# Exploring a nanobody interface with a DUF3850 domain-containing protein

The target is a DUF3850 domain-containing protein.

Target sequence: MIHELQIASSTFKDVIKNKKQIEVEYTTDFKVGDTVILQSFKDKKFTGIEVNKEIEYFVKLGNGYVELGIK

Starting nanobody, numbered sequentially rather than by an antibody scheme: QLQLVESGGGLVQAGGSMRLSCAASGTSDIYRMGWHRQAPGKQRELVARIISESPKYDDSVKGRFTISRDNTKNTVYLQMNSLKVEDTAVYYCAASLFELGRVITEENYYWGQGTQVTVSS

Folding the sequences together gives this model.
Amino acid sequence: MIHELQIASSTFKDVIKNKKQIEVEYTTDFKVGDTVILQSFKDKKFTGIEVNKEIEYFVKLGNGYVELGIK
Amino acid sequence: QLQLVESGGGLVQAGGSMRLSCAASGTSDIYRMGWHRQAPGKQRELVARIISESPKYDDSVKGRFTISRDNTKNTVYLQMNSLKVEDTAVYYCAASLFELGRVITEENYYWGQGTQVTVSS
Repeated sequence: MIHELQIASSTFKDVIKNKKQIEVEYTTDFKVGDTVILQSFKDKKFTGIEVNKEIEYFVKLGNGYVELGIK
Repeated sequence: QLQLVESGGGLVQAGGSMRLSCAASGTSDIYRMGWHRQAPGKQRELVARIISESPKYDDSVKGRFTISRDNTKNTVYLQMNSLKVEDTAVYYCAASLFELGRVITEENYYWGQGTQVTVSS
């Protein structure tokens, strides 16, 4: 399954430096091996930059938040 | 709530052209609009989407289909040229809201009711 994630461009830069995890809100379940497309936004505008990541693991944190391990 | 109203489907001969329109009602922060299609017996698949001014296309329609958006009307268009029988499907308009830090999948999209496109040989 393919998921999309809109993130601030500053956070996007941190993730592409091989950050292995991100904490996000969710309403849909995940499976290991799912794709998440990270989409970079600045001032509510898509920068045109996105990357595909694979979900390696996930940990539900409560209150609708999850830690995604991505590679 | 966001409502999507599609128009423009119908019957067309192979090699022909057709334009689909989808108007979103409301003043929501819509940052992704797009078109998906579902042929009989197949899963629904992305055809094209536009985020801000950045389009993306499925490889099967690249060079034949063009997605565009009217900046003043929250309306997305799909211009379909050089139509093939395999383009026959129900075409669905889809939209999602701007939501930083939230994971979204197709189950979270707002969907139109679909419009039939039939390409005859």

Every structure and change in binding here is a prediction, not a measurement.

## Step 1: L97P, E99V, R102G

Problem: Predict the outcome of L97P, E99V and R102G on complex formation with the target.

Solution: Complex formation is predicted to be disfavoured, so we keep the starting design. In the binder's CDR3, R102 rests against target E25 and forms a salt bridge with it; glycine does neither. Binder G101 and V103 also lose their backbone hydrogen bonds to E25, so a loosened grip there is a plausible cause.

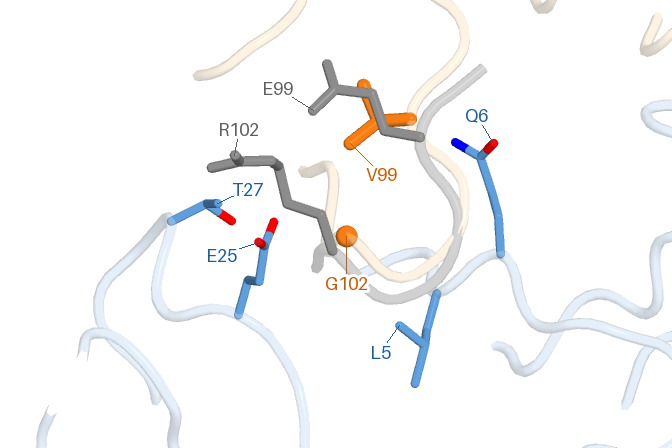
R102G and E99V near target L5, Q6, E25 and T27, with old side chains gray, new ones orange and target residues blue. Each close-up shows one of several predicted models, with close polar atoms joined by dashes; the text counts only contacts that most of the models share.

## Step 2: L97W, R102E, T105N

Problem: Do L97W, R102E and T105N weaken binding?

Solution: Yes, they are predicted to. The binder docks differently, losing the contacts of positions 97, 102 and 105 with target Q6, E25 and T28 respectively. Repulsion between the new glutamate and target E25 may contribute.

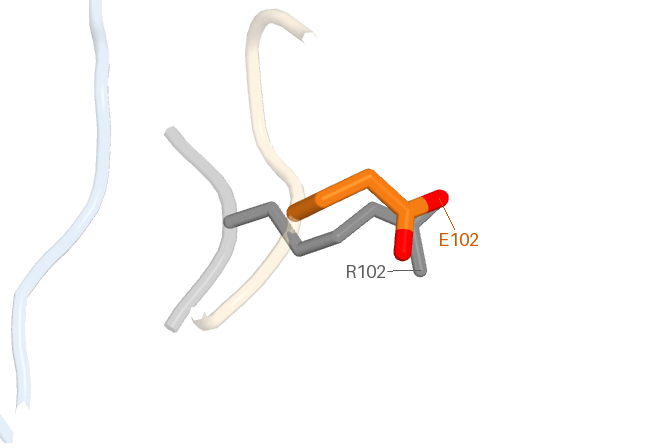
R102E, with the old binder laid onto the new pose and no target residue close enough to draw.

## Step 3: G101R, I104Y, T105H

Problem: If we make G101R, I104Y and T105H, do we lose affinity?

Solution: Yes, predicted affinity falls sharply. Yet these CDR3 positions retain their backbone bonds, R101 adds a hydrogen bond to the backbone of target E23, and H105 reaches target M1. The contacts do not explain the loss.

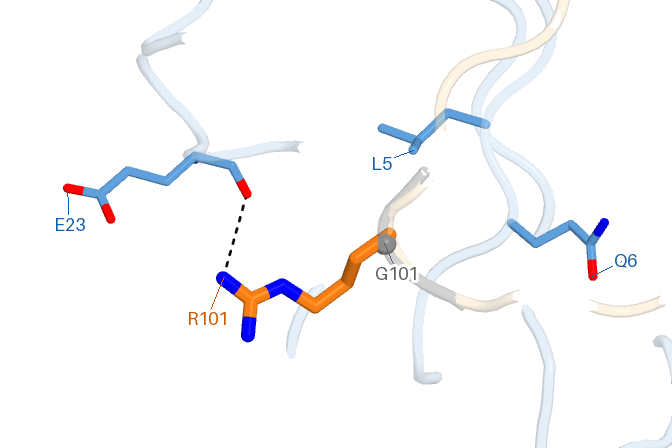
G101R beside target L5, Q6 and E23.

## Step 4: G101N

Problem: Would the G101N variant bind better or worse than the best design so far?

Solution: Better, by prediction, and we carry G101N forward. Asparagine keeps glycine's backbone bonds with target Q6 and E25, while binder T105 slips off target T28. The gain belongs to this replacement alone, though no new contact accounts for it.

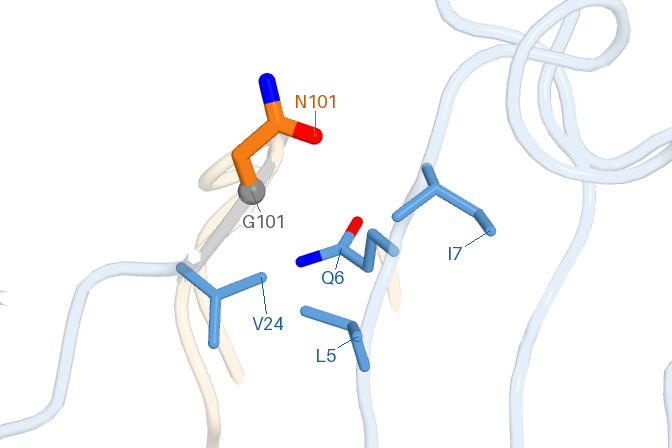
G101N beside target L5, Q6, I7 and V24.

## Step 5: R49K, K56M, N101W

Problem: Predict how R49K, K56M and N101W affect complex formation.

Solution: It is predicted to be strongly disfavoured. In CDR2, K49 keeps the salt bridge to target E50 and adds one to E4, but M56 merely lies against target F46 and E50, without lysine's bridge. W101 adds packing against target I7, A8 and T11. The lost charge or the added bulk may outweigh these new contacts.

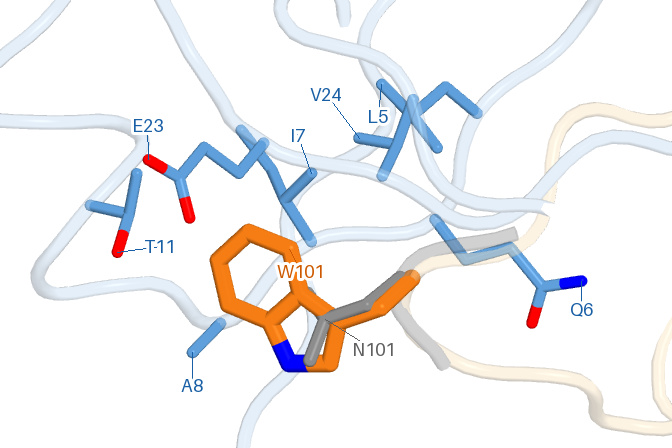
N101W among target residues including I7, A8 and T11.

## Step 6: Y31G, E99V, N101G

Problem: Do Y31G, E99V and N101G weaken binding?

Solution: No, they strengthen predicted binding, and all three are carried forward. In CDR1, Y31G gives up contact with target Q6 and F41, and binder L100 now reaches F41. Positions 99 and 101 keep their backbone bonds. Since N101G undoes an earlier gain, the benefit probably comes from Y31G, E99V or both.

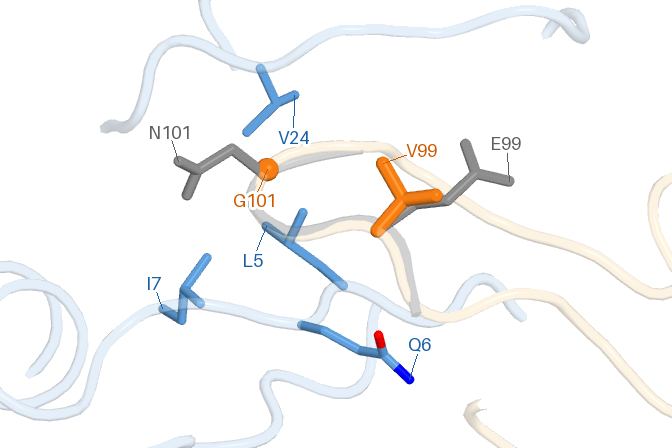
N101G and E99V near target L5, Q6, I7 and V24.

## Step 7: R49N, L100T, V103K

Problem: If we make R49N, L100T and V103K, do we lose affinity?

Solution: Yes, predicted affinity drops steeply, and no reliable binding arrangement emerges. Previously, R49 pairs with target E50, L100 covers target Q6, I7 and F41, and V103 nestles against target H3 and V24. Removing that charge while making hydrophobic positions polar probably costs too much.

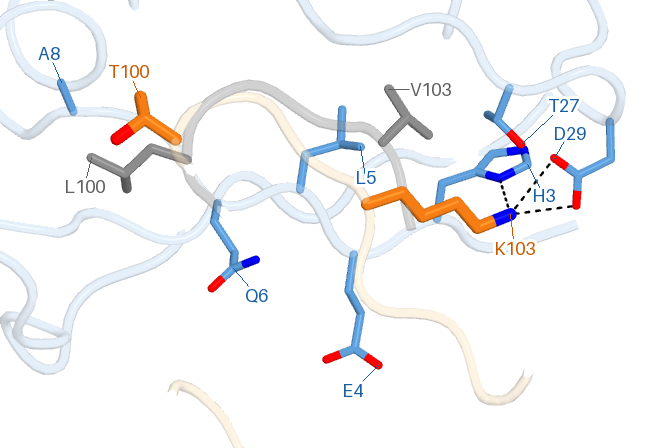
V103K and L100T near target residues including H3, E4, L5 and Q6.

## Step 8: N108Y

Problem: Would the N108Y variant bind better or worse than the best design so far?

Solution: Far worse in the prediction, which cannot place the binder with confidence. N108, in CDR3, hydrogen-bonds to target T27. This lone replacement suggests that a compact polar side chain fits where a large ring does not.

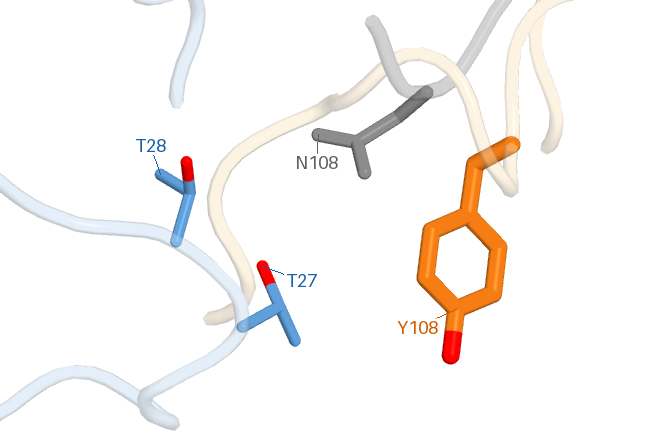
N108Y beside target T27 and T28.

## Step 9: I51L, L100R, E107Y

Problem: Predict the outcome of I51L, L100R and E107Y on complex formation.

Solution: It is predicted to be heavily disfavoured, leaving the binder's placement uncertain. Beforehand, I51 in CDR2 leans on target F41 and F46, and L100 also meets F41, whereas E107 only grazes target M1 and T28. Changing shape and adding charge at the aromatic patch may be responsible.

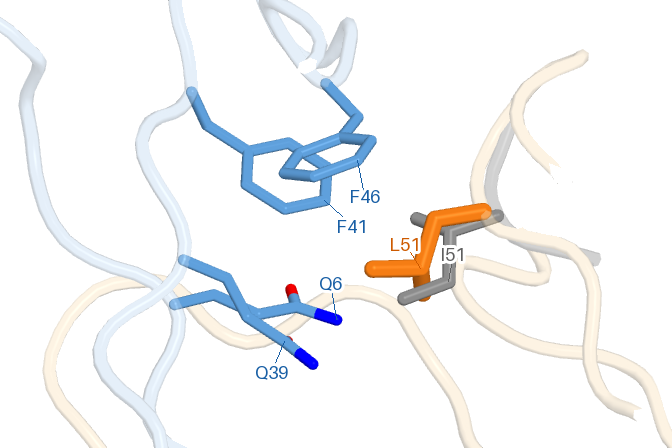
I51L near target Q6, Q39, F41 and F46.

## Step 10: S54G, L97P, N108D

Problem: Do S54G, L97P and N108D weaken binding?

Solution: Yes, predicted binding weakens greatly. G54 loses serine's contact with target F46, and D108 loses the hydrogen bond to target T27, perhaps because aspartate lacks asparagine's donor group. The salt bridges of binder K56 and R102 also disappear. New contacts, including P97's backbone bond to target Q6 and R32's bridge to target E50, apparently cannot compensate.

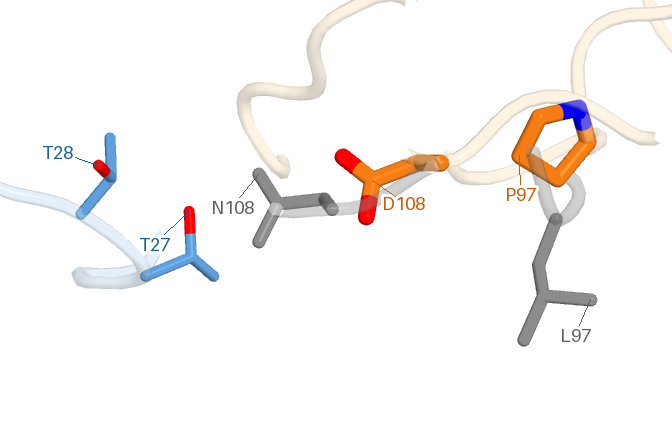
N108D and L97P, with target T27 and T28.

## Step 11: R49G, S52M, V99L

Problem: If we make R49G, S52M and V99L, do we lose affinity?

Solution: Yes, a large loss is predicted, with no dependable structure for the complex. Glycine cannot reproduce R49's salt bridge to target E50, and methionine lacks the hydroxyl available for S52's bond to the backbone of target F46. V99 holds target Q6 through its backbone, making V99L a less likely cause.

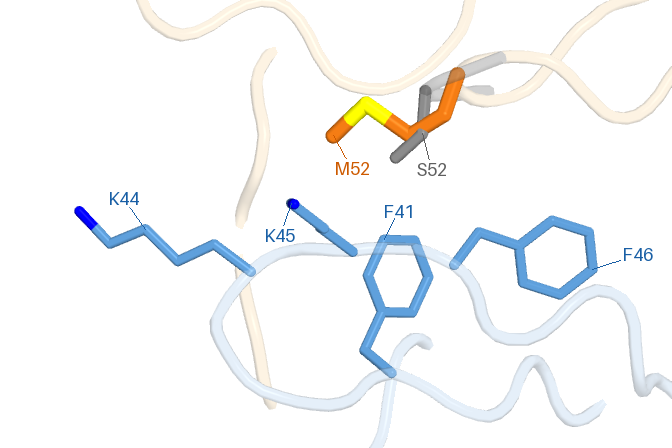
S52M near target F41, K44, K45 and F46.

## Step 12: R102G

Problem: Would the R102G variant bind better or worse than the best design so far?

Solution: Much worse, as computed. Packing and charge pairing with target E25 vanish, and binder L100 comes away from target Q6 and F41. Here R102G stands alone, so we can infer that arginine both grips the acid and helps position the loop.

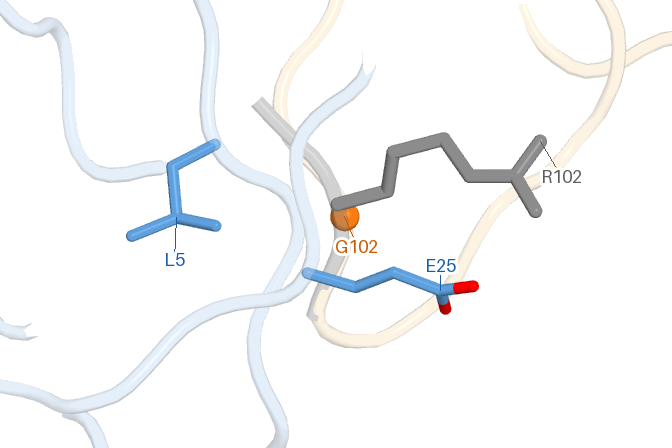
R102G beside target L5 and E25.

## Step 13: S54Y, L97P, G101N

Problem: Predict what S54Y, L97P and G101N do to complex formation.

Solution: It is predicted to be favoured, and we keep all three. Where S54 meets only target F46, Y54 spreads across F46, T47 and G48 and hydrogen-bonds to the T47 backbone. P97 turns a glancing contact with target Q6 into a backbone bond, and N101 preserves the backbone pairing. Tyrosine's reach is an attractive explanation, but G101N helps by itself in step 4, so the credit remains unassigned.

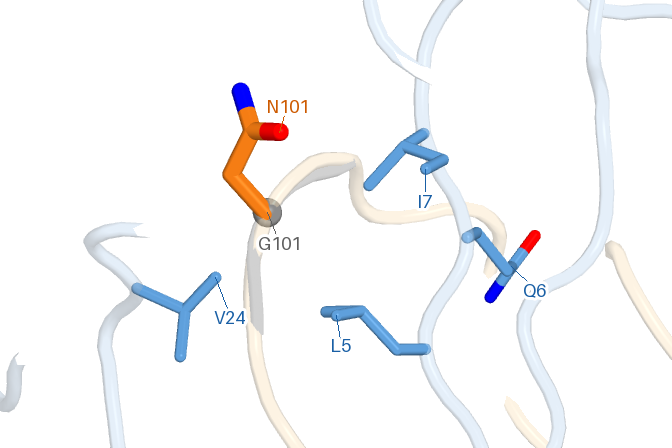
G101N with target L5, Q6, I7 and V24.

## Step 14: R32N, Y54F, L100T

Problem: Do R32N, Y54F and L100T weaken binding?

Solution: Yes, modelled binding weakens. In CDR1, R32's salt bridge to target E4 becomes a hydrogen bond, and binder D29 loses its bridge to target K44. F54 packs like tyrosine but has no hydroxyl for target T47. T100 only brushes target Q6 and leaves I7. Any of these losses could matter.

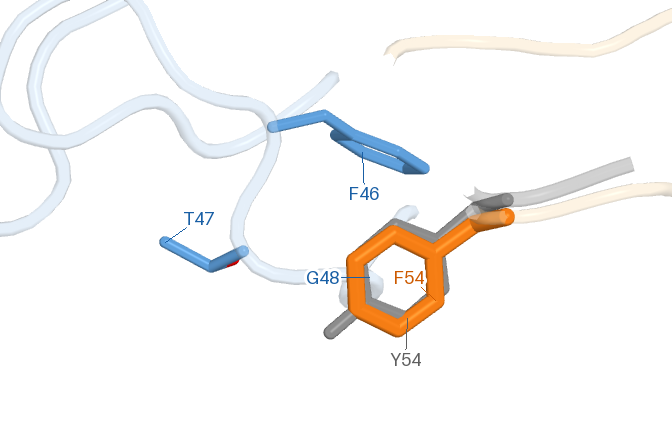
Y54F beside target F46, T47 and G48.

## Step 15: N101G, R102L, I104V

Problem: If we make N101G, R102L and I104V, do we lose affinity?

Solution: Yes, computed affinity falls a long way. Positions 101 and 104 keep their backbone bonds, and V104 adds contact with target Q6. L102 still lies against target E25 but cannot form a salt bridge. This suggests that charge matters at 102, although losing N101 may contribute.

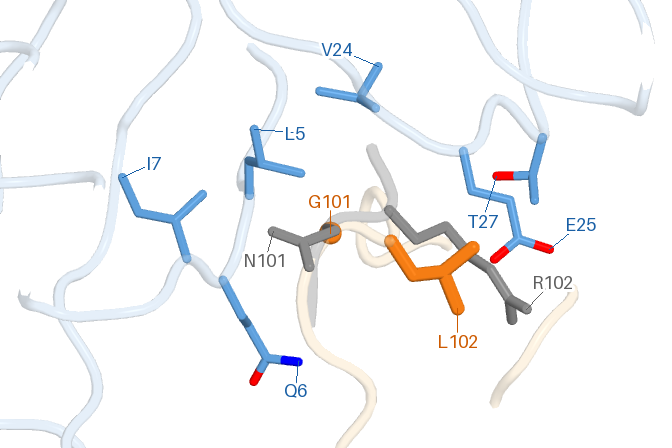
N101G and R102L near target residues including Q6, V24 and E25.

## Step 16: S52G, S96T, N101G

Problem: Would the variant with S52G, S96T and N101G bind better or worse than the best design so far?

Solution: It is expected to bind worse. G52 forfeits the hydrogen bond to the backbone of target F46, T96 in CDR3 merely skims target Q6, and G101 keeps its backbone pairing. Losing S52, N101 or both plausibly explains the decline.

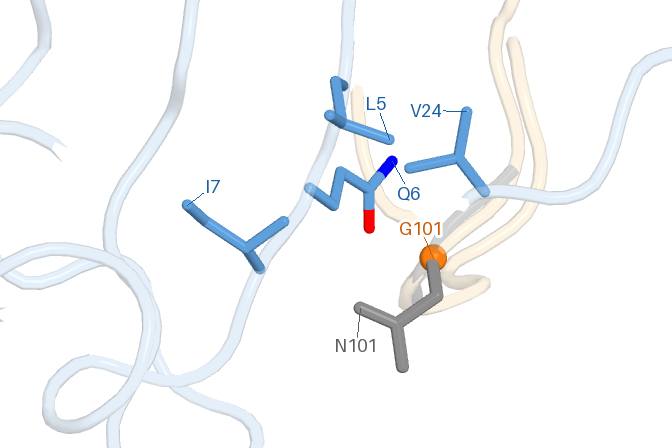
N101G beside target L5, Q6, I7 and V24.

## Step 17: D29W, Y54F, T105F

Problem: Predict the outcome of D29W, Y54F and T105F on complex formation.

Solution: It is predicted to be strongly disfavoured. W29 loses the salt bridge to target K44, and F54 the hydrogen bond to target T47. F105 extends threonine's contact with target H3 to M1 and T28, but extra packing seems a poor exchange for those polar links.

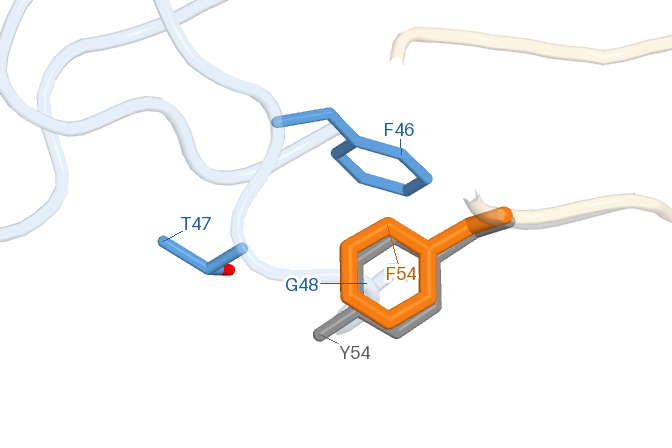
Y54F with target F46, T47 and G48.

## Step 18: Y54S, S96R, R102G

Problem: Do Y54S, S96R and R102G weaken binding?

Solution: Yes, severely, according to the prediction. Unlike serine, R96 engages the target, with a salt bridge to E4 and a hydrogen bond to Q39. However, S54 retreats to target F46 alone, and G102 gives up the grip on target E25. Step 12 makes R102G a likely contributor.

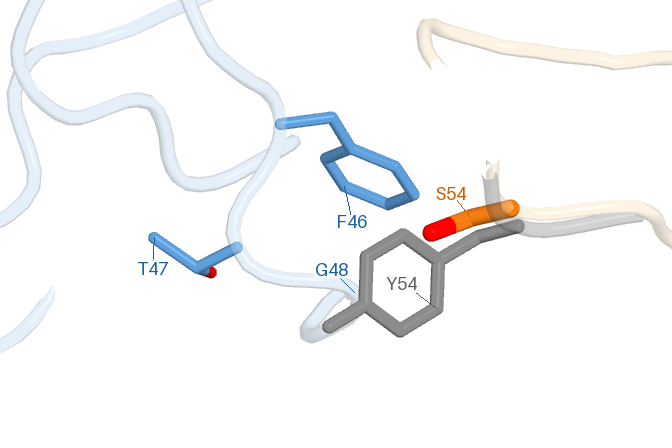
Y54S beside target F46, T47 and G48.

## The design with Y31G, S54Y, L97P, E99V and G101N

The best design overall comes from step 13. It is predicted to bind far better than the starting nanobody, with a confidently modelled interface.

Final sequence: QLQLVESGGGLVQAGGSMRLSCAASGTSDIGRMGWHRQAPGKQRELVARIISEYPKYDDSVKGRFTISRDNTKNTVYLQMNSLKVEDTAVYYCAASPFVLNRVITEENYYWGQGTQVTVSS

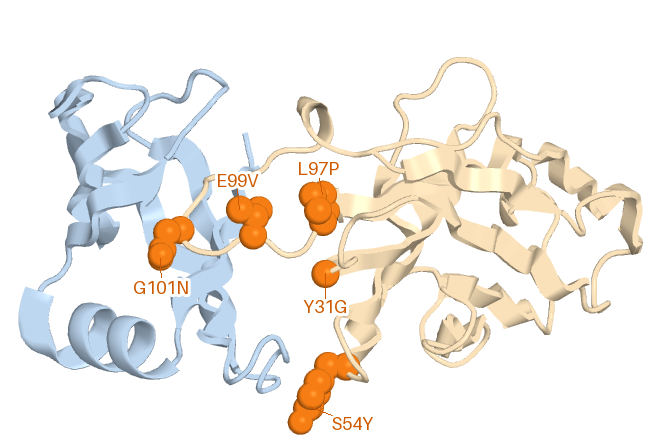
The whole final complex, with the target pale blue, the binder pale orange and side chains that differ from the start as orange spheres.

What does this target want from a binder? The predictions favour a CDR3 whose backbone at 101, 103 and 104 pairs with target strand residues E4, Q6 and E25. Single replacements give the firmest lessons: asparagine over glycine at 101, arginine at 102 facing target E25, and asparagine over tyrosine at 108 beside target T27.

Combined replacements suggest the rest. The predictions favour hydrophobic I51, L100 and V103, and hydroxyl-bearing S52 and Y54 along the target's F46–G48 loop. They also favour complementary charges: binder R32 against target E4, R49 and K56 against target E50, and D29 against target K44.

They argue against removing those charges, making 100 or 103 polar, and, more tentatively, putting very large side chains at 101. Extra contacts elsewhere repeatedly fail to rescue predicted binding once the existing polar links are broken.